Scientist: A helix tryptophan marks this site on the Ltp-like HTH region domain-containing protein, a putative host cell surface-exposed lipoprotein from an unclassified Streptococcus.

The target sequence is: MLIFEGFNSDTAQYAINHLQADYKANALAKARDYRKYSNLSKTQIYDWLTSPSIDKFTKEEANYAIQHLGD

The starting antibody Fv is: VH: EVQLQESGPSLVKPSQTLSLTCSVTGVSVTPIGLNWIRKFPGNKFEYMGYISDSGSADYNPSLKSRISFTRDTSKNQFYLKLNSVTTEDTATYYCAIYLGGIWGAGTTVTVSS VL: DVVMTQSPVSLPVSLGDQASISCRSSQSLLDSNGGTWLHWFLQKPGQSPKLLIYKVSNRFSGVPDRFSGSGSGTDFTFKISRVEAEDLGVYFCFQETHWPLTFGGGTKLEIK

The predicted pose of the binder on its target:
């Protein structure tokens, strides 16, 4: 709940944007490690990142990771 | 190849703390998280919980007051402690990674007076 | 906790037969993103568990194409199109959609 419920603050939005960027960077770092150490395909890495119980990255974060993973 | 191996005592007395180690070879544990699972007599599996690549842990609520997970990335090892064991904790304990794609061989622990 | 119910408990077959195993969950295994986190693994006597099928129907690396999975929501099926001797053991489903992960009770595949 929390920050988005009826609040309008440049400071709150800045904090949210920073946290979102951190989570995307975390997803990409994890994707790179999975590819380097586990030889998983991009599809498998996406699945591993988006596990609802384990890694729990959002679709947006996982997509960001896959898009920036390179070939 | 990636391999997991559980180790620890085969016999623990009731009320004591069970300590197990999962040793990982073939991959650095730094970027991976690890699952702990146990199998009771009679083919009943119980998921115990997960320790993430950051070292934070999530536990099965049924065990939350008694269990802790840690790791040592320099040794490529994960650790399980289960406090105040009873005979109902007699099981084969496994570690697993990659959503259960790779499991250790398991270590059998008997809790008996 | 989500209860996973497997049937049958024991499945005697002849070599070459099709085998079919049912797994039912007490709650839908569909997550908010459209994924369904129902998996199948095999444990042969004296061996580590081996993942066979993940996310309902995806074969894990190295798993022969005679193994398949299907289903949705709360009802799932695992099939072996032609049973071979190396397939004997106990098959388990487990779900990852809801915390904590929970397992079915197992189905023992054996030769009659």
């Amino acid at each position: 709940m929390l920050i988005f419920e009826g609040f309008n603050s440049d400071t709150a939005q800045y904090a949210i944007n920073h946290l979102q960027a951190d989570y995307k960077a975390n997803a990409l770092a994890k994707a790179r490690d999975y590819r380097k150490y586990s030889n998983l395909s991009k599809t498998q890495i996406y699945d591993w990142l988006t596990s609802p119980s384990i890694d729990k990255f959002t679709k947006e974060e996982a997509n960001y990771a896959i898009q920036h993973l390179g070939d | 190849e990636v391999q997991l191996q559980e180790s620890g005592p085969s016999l623990v007395k009731p009320s004591q703390t069970l300590s197990l180690t999962c040793s990982v070879t073939g991959v650095s544990v730094t970027p991976i998280g690890l699952n702990w699972i146990r199998k009771f007599p009679g083919n009943k599996f119980e998921y115990m919980g997960y320790i993430s690549d950051s070292g934070s842990a999530d536990y099965n609520p049924s065990l939350k007051s008694r269990i802790s997970f840690t790791r040592d990335t320099s040794k490529n090892q994960f650790y399980l402690k289960l406090n105040s064991v009873t005979t109902e904790d007699t099981a084969t304990y496994y570690c697993a990674i990659y959503l259960g794609g790779i499991w250790g061989a398991g270590t059998t622990v008997t809790v008996s007076s | 906790d989500v209860v996973m119910t497997q049937s049958p408990v024991s499945l005697p077959v002849s070599l070459g037969d099709q085998a079919s195993i049912s797994c039912r969950s007490s709650q839908s295994l569909l997550d908010s993103n459209g994924g369904t986190w129902l998996h199948w693994f095999l444990q042969k006597p004296g061996q580590s568990p081996k993942l066979l099928i993940y996310k309902v129907s995806n074969r894990f690396s190295g798993v022969p194409d005679r193994f398949s999975g299907s289903g949705s929501g709360t009802d799932f099926t695992f099939k072996i199109s032609r049973v071979e001797a190396e397939d004997l053991g106990v098959y388990f489903c487990f779900q990852e959609t809801h915390w904590p992960l929970t397992f079915g009770g197992g189905t023992k595949l054996e030769i009659k």

Colleague: That is Trp48. Every structure here is modelled, and every effect on binding is predicted from those models, not measured. Numbering is sequential along each chain. Antibody residues carry VH or VL; all others are the target's.

Scientist: The first trial combines VH p.Tyr98Leu with VL p.Lys55Asp and p.His98Gln. What happens?

Colleague: VH Tyr98 lies against Tyr34, Ser38 and Trp48, VL Lys55 forms a salt bridge with Asp47, and VL His98 grazes Ser53. The variant comes out behind in the prediction. It has no reliable pose, though placing an acid opposite Asp47 plausibly contributes.

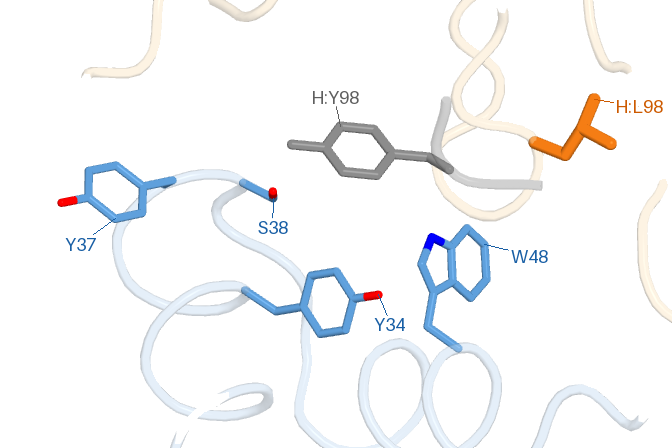
VH p.Tyr98Leu, overlaid on the earlier pose, with the old side chain gray, the new orange, and target Tyr34, Tyr37, Ser38 and Trp48 blue. In every panel, a dashed line is a polar contact in that particular model; only those that persist from model to model count as bonds in the text.

Scientist: What about VL p.Tyr54Phe, p.Glu96Gly and p.His98Tyr?

Colleague: VL Tyr54 rests on Asp47 and Trp48, VL Glu96 hydrogen-bonds to Ser51 and Ser53, and VL His98 brushes Ser53. This set also falls behind. Its placement is uncertain, but removing the glutamate's bonding side chain may matter.

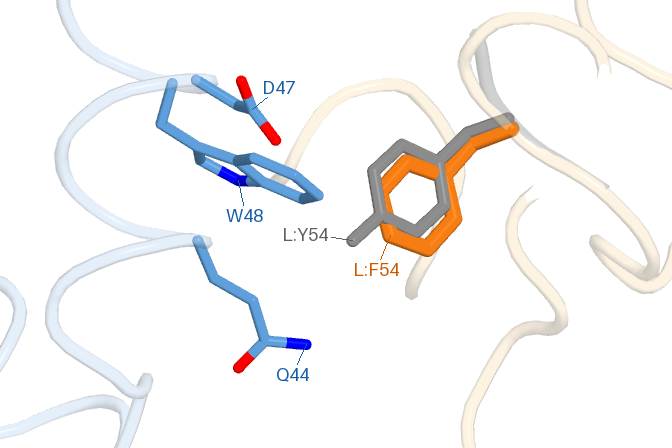
VL p.Tyr54Phe, overlaid on the earlier pose, near target Gln44, Asp47 and Trp48.

Scientist: And VH p.Leu99Phe, in CDR-H3?

Colleague: The leucine contacts Trp48 and Ile54. The prediction puts phenylalanine level, so the starting design stays. No dependable pose emerges; perhaps one hydrophobic group simply replaces another.

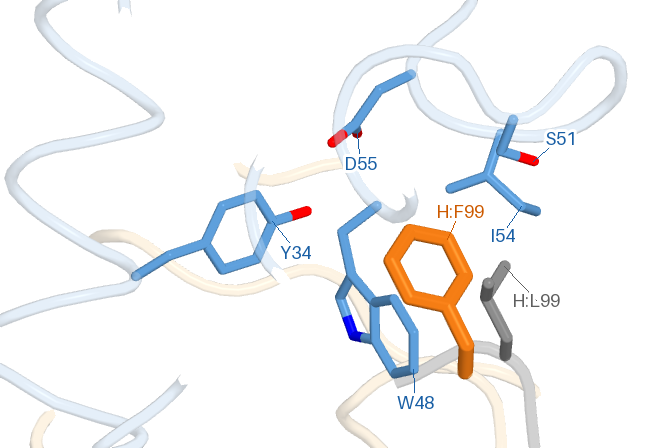
VH p.Leu99Phe near target Tyr34, Trp48 and Ile54.

Scientist: How does VH p.Tyr50Arg fare?

Colleague: This CDR-H2 tyrosine leans on Ile54. Arginine comes out about even and is not kept. Its pose is too uncertain to explain that tolerance.

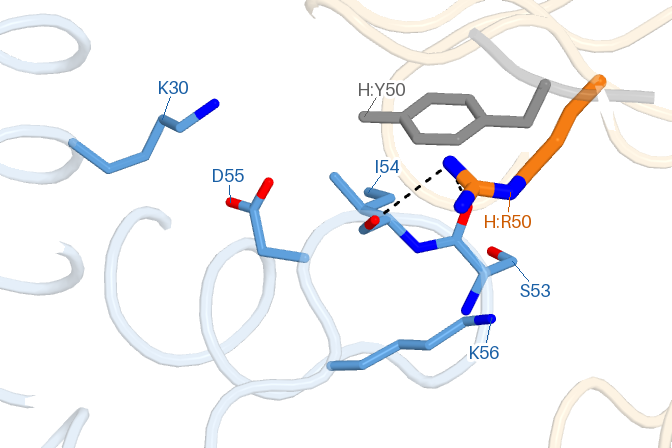
VH p.Tyr50Arg near target Ile54, Asp55 and Lys56.

Scientist: And VL p.Tyr54Val, in CDR-L2?

Colleague: That removes the ring touching Asp47 and Trp48. The result is level, leaving the start in place. New contacts are unclear, but the ring seems dispensable.

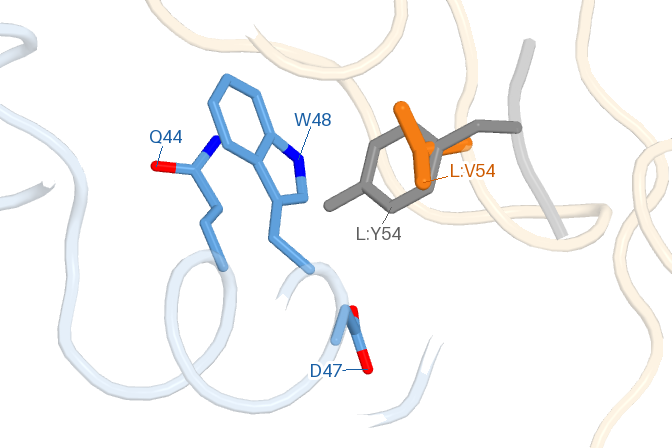
VL p.Tyr54Val near target Gln44, Asp47 and Trp48.

Scientist: What does VH p.Pro31Ser do?

Colleague: The CDR-H1 proline sits against Asp33 and Tyr37. Serine comes out far ahead in the prediction, giving the best design so far. It only skims those residues, while VL Tyr54 reaches Gln44. Yet VH Asp58 loses its salt bridge to Lys56, and VH Asp53 nears the like-charged Asp33. The contacts hardly explain the gain; releasing proline's backbone constraint might.

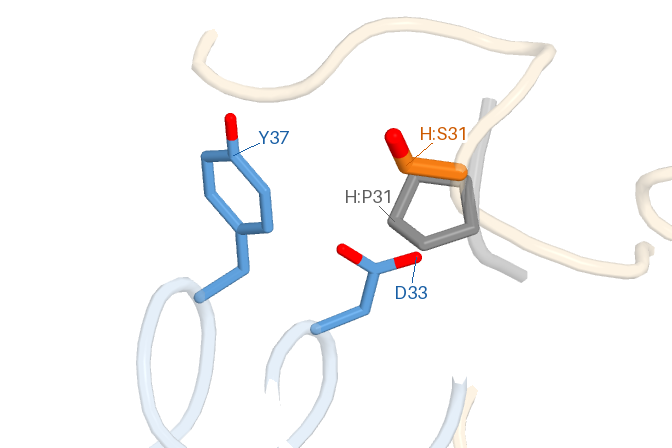
VH p.Pro31Ser near target Asp33 and Tyr37.

Scientist: From there, what of VH p.Ser31Ala and p.Tyr50Phe with VL p.Tyr54Ile?

Colleague: VH Ser31 skims Asp33 and Tyr37, VH Tyr50 meets Ile54, and VL Tyr54 covers Gln44, Asp47 and Trp48. The trio lands far behind, without a trustworthy pose. Each substitution removes a hydroxyl, but none can be singled out.

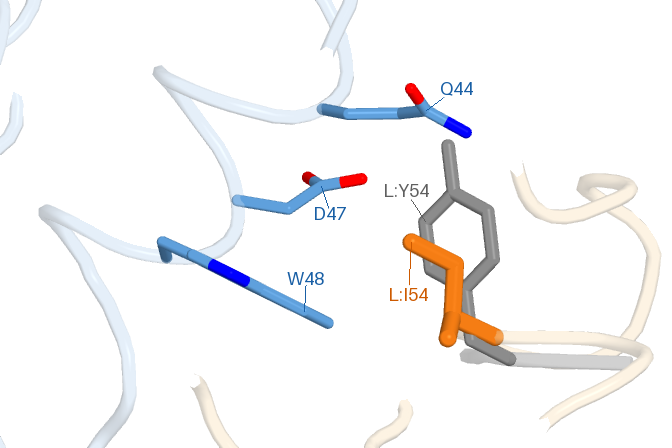
VL p.Tyr54Ile near target Gln44, Asp47 and Trp48.

Scientist: And VH p.Val27Leu and p.Ser31Gly with VL p.Trp99Gln?

Colleague: VH Val27 touches Tyr37, VH Ser31 grazes Asp33 and Tyr37, and VL Trp99 rests on Ser53. The prediction puts this behind. The leucine keeps Tyr37, but the glycine merely brushes Lys30, and the glutamine Pro52 and Ser53. CDR-H3 loses packing against Tyr34, Ser38 and Trp48, which may outweigh a restored Lys56 salt bridge.

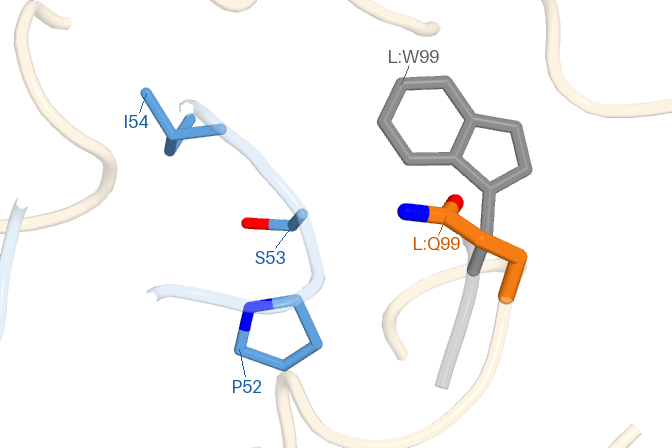
VL p.Trp99Gln near target Pro52, Ser53 and Ile54.

Scientist: What about VH p.Leu99Val with VL p.Ser61Gly and p.Thr97Asn?

Colleague: VH Leu99 contacts Trp48. VL Ser61 lightly touches Asn39 and Gln44, as VL Thr97 does Pro52 and Ser53. The combination comes out far behind. The valine meets Trp48 and Ile54, the glycine grazes Gln44, and the asparagine has no lasting contact. These modest shifts don't explain the drop.

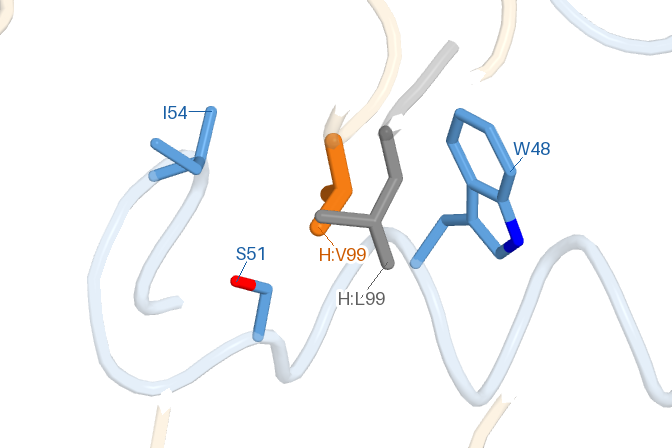
VH p.Leu99Val near target Trp48, Ser51 and Ile54.

Scientist: And VL p.Ser61Tyr?

Colleague: That framework serine just reaches Asn39 and Gln44. Tyrosine ends up far behind in the prediction, with no settled pose. Its bulk may not fit these particular surroundings.

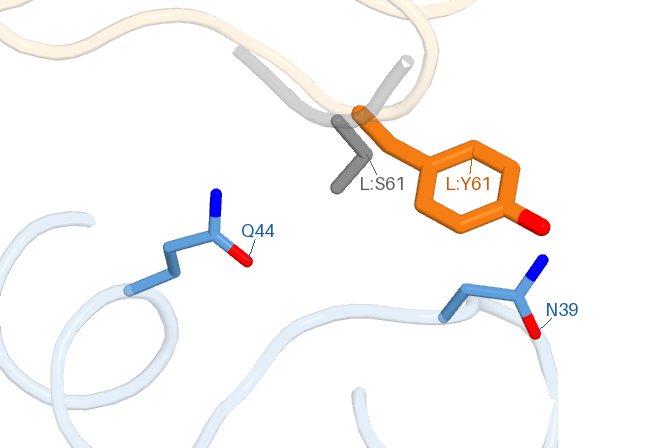
VL p.Ser61Tyr near target Asn39 and Gln44.

Scientist: How about VH p.Ile32Phe, in CDR-H1?

Colleague: The isoleucine has no consistent target contact. Phenylalanine comes out far behind. It only grazes Lys30, so in this setting it may add bulk without useful packing.

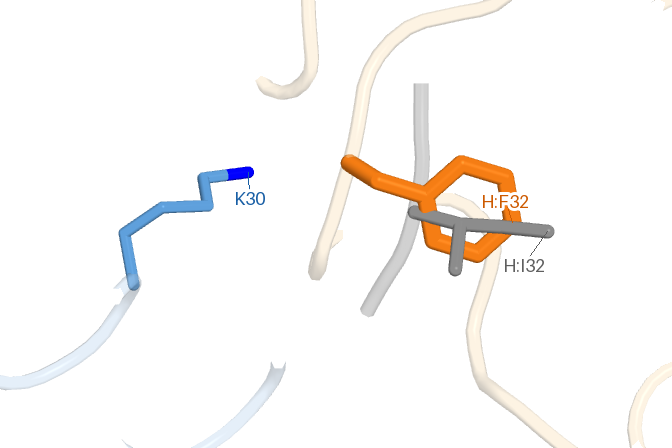
VH p.Ile32Phe near target Lys30.

Scientist: Suppose VH p.Ile32Phe comes with VH p.Tyr98Phe and p.Gly100Leu?

Colleague: Neither VH Ile32 nor VH Gly100 steadily touches the target. VH Tyr98 lies against Tyr34, Tyr37 and Ser38, and hydrogen-bonds to Tyr37's backbone and, through its own backbone, to Trp48. This comes out ahead, becoming the best design so far. VH Phe32 now nestles against Tyr34 and Tyr37, VH Phe98 against Trp48, and VH Leu100 against Ser38. The CDR-H3 substitutions probably let VH Phe32 reach the tyrosines.

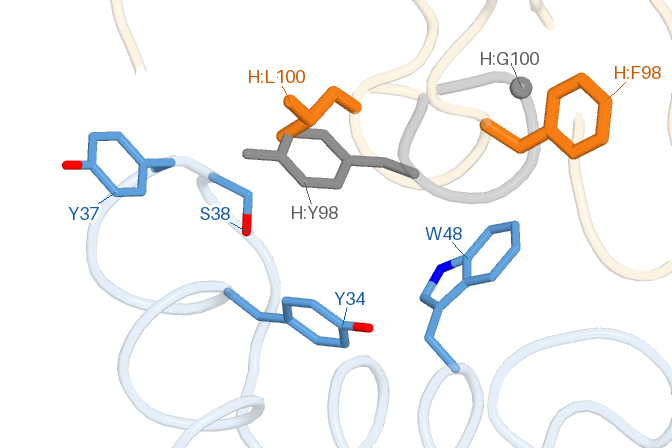
VH p.Tyr98Phe and p.Gly100Leu near target Tyr34, Tyr37, Ser38 and Trp48.

Scientist: On that design, what of VL p.Asp31Tyr, p.Tyr54Ile and p.Glu96Ser?

Colleague: VL Asp31 touches Pro52, VL Tyr54 hydrogen-bonds to Gln44 and contacts Trp48, and VL Glu96 bonds to Ser51 and Ser53 beside Ile54. The prediction leaves the variant far behind. Its pose is unresolved, though serine may be too short to replace the glutamate.

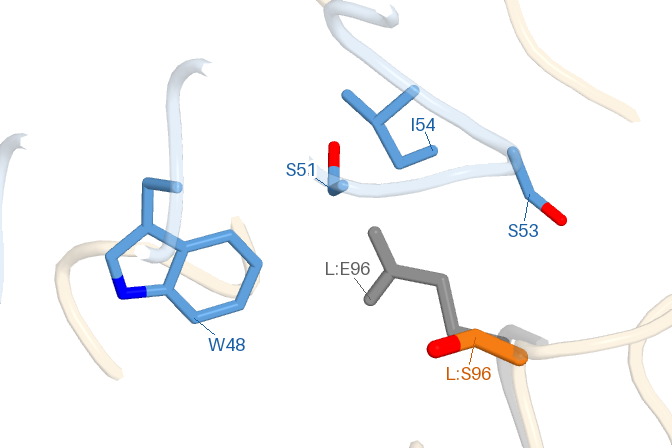
VL p.Glu96Ser near target Ser51, Ser53 and Ile54.

Scientist: And VH p.Leu99Pro with VL p.Tyr54Ser and p.Ser61Tyr?

Colleague: VH Leu99 contacts Tyr34, Leu40 and Trp48, VL Tyr54 holds Gln44 and Trp48, and VL Ser61 has no stable partner. Together the substitutions come out ahead and are carried forward. The proline keeps Tyr34 and Trp48, VL Ser54 brushes Trp48, and VL Tyr61 spreads over Ser38, Asn39 and Leu40, while VH Leu100 leaves Ser38. Smaller neighbours may make room for the new tyrosine, though the previously kept VH substitutions could also matter.

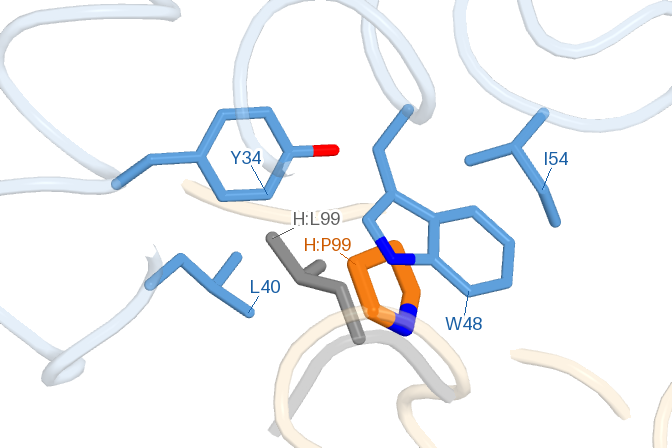
VH p.Leu99Pro near target Tyr34, Leu40 and Trp48.

Scientist: What happens with VL p.Trp37Asn?

Colleague: This framework tryptophan spans Asp47, Thr50, Ser51 and Pro52. Asparagine comes out level and is not adopted. It retains only Pro52, and VL Lys55 loses its salt bridge. New hydrogen bonds may compensate, from VL Lys55 to Asp47's backbone and VH Tyr50 to Ile54's.

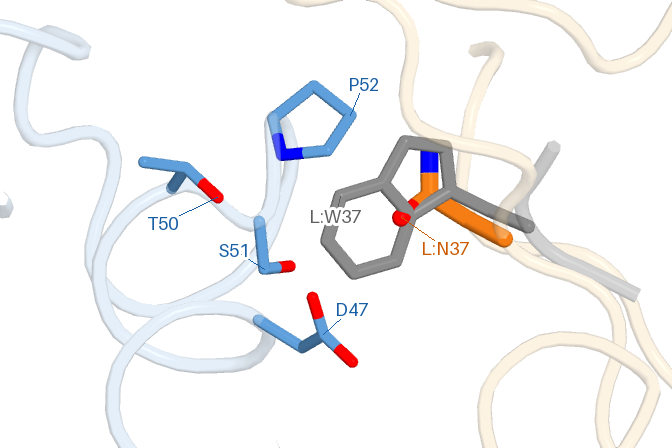
VL p.Trp37Asn near target Asp47, Thr50, Ser51 and Pro52.

Scientist: And VL p.Asn33Arg, in CDR-L1?

Colleague: The asparagine touches Lys59 and hydrogen-bonds to it through its own backbone. The prediction is about even, so asparagine stays. Arginine adds packing and a hydrogen bond at Thr50 while keeping the Lys59 bond, which presumably needs no particular side chain.

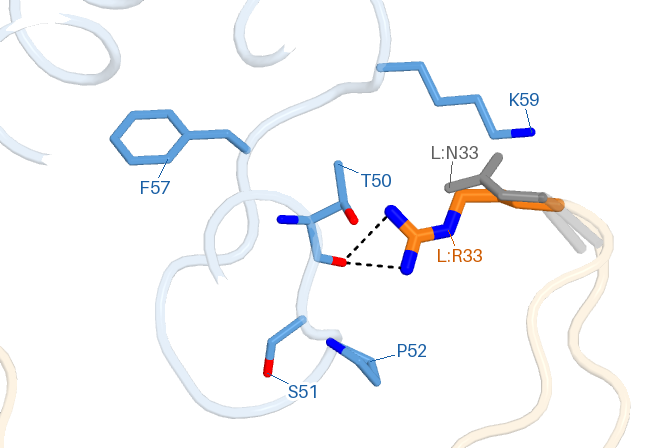
VL p.Asn33Arg near target Thr50 and Lys59.

Scientist: Which design is best overall?

Colleague: The one with VH p.Pro31Ser, p.Ile32Phe, p.Tyr98Phe, p.Leu99Pro and p.Gly100Leu, plus VL p.Tyr54Ser and p.Ser61Tyr. It comes out far ahead of the start in the prediction, with a confidently modelled interface.

Its sequence is: VH: EVQLQESGPSLVKPSQTLSLTCSVTGVSVTSFGLNWIRKFPGNKFEYMGYISDSGSADYNPSLKSRISFTRDTSKNQFYLKLNSVTTEDTATYYCAIFPLGIWGAGTTVTVSS VL: DVVMTQSPVSLPVSLGDQASISCRSSQSLLDSNGGTWLHWFLQKPGQSPKLLISKVSNRFYGVPDRFSGSGSGTDFTFKISRVEAEDLGVYFCFQETHWPLTFGGGTKLEIK

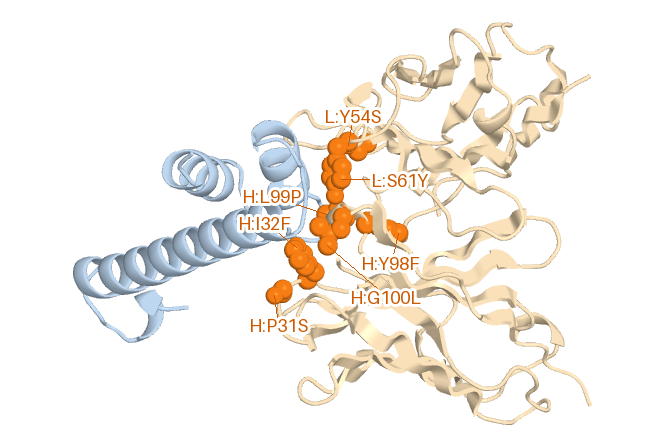
The final complex, with the target pale blue, the binder pale orange and substituted side chains as orange spheres.

Scientist: So what does this target want?

Colleague: The predictions favor nonpolar rings against its aromatic patch: VH Phe32 on Tyr34 and Tyr37, with VH Phe98 and VH Pro99 on Trp48. Nearby, VL Tyr61 covers the loop from Ser38 to Leu40. Serine over proline at VH 31 is the only gain isolated to one substitution.

Around that core, the favored design has polar partners: VL Glu96 for Ser51 and Ser53, VL Lys55 for Asp47, and VH Asp53 and VH Asp58 for Lys30 and Lys56. VH 50 and VL 33, 37 and 54 each tolerate a quite different side chain.

The predictions discourage shortening VL Glu96 or reversing VL Lys55's charge, although that evidence comes from combined substitutions. They also disfavor adding a ring at VH 32 or VL 61 alone; each appears to need accompanying changes that let it pack.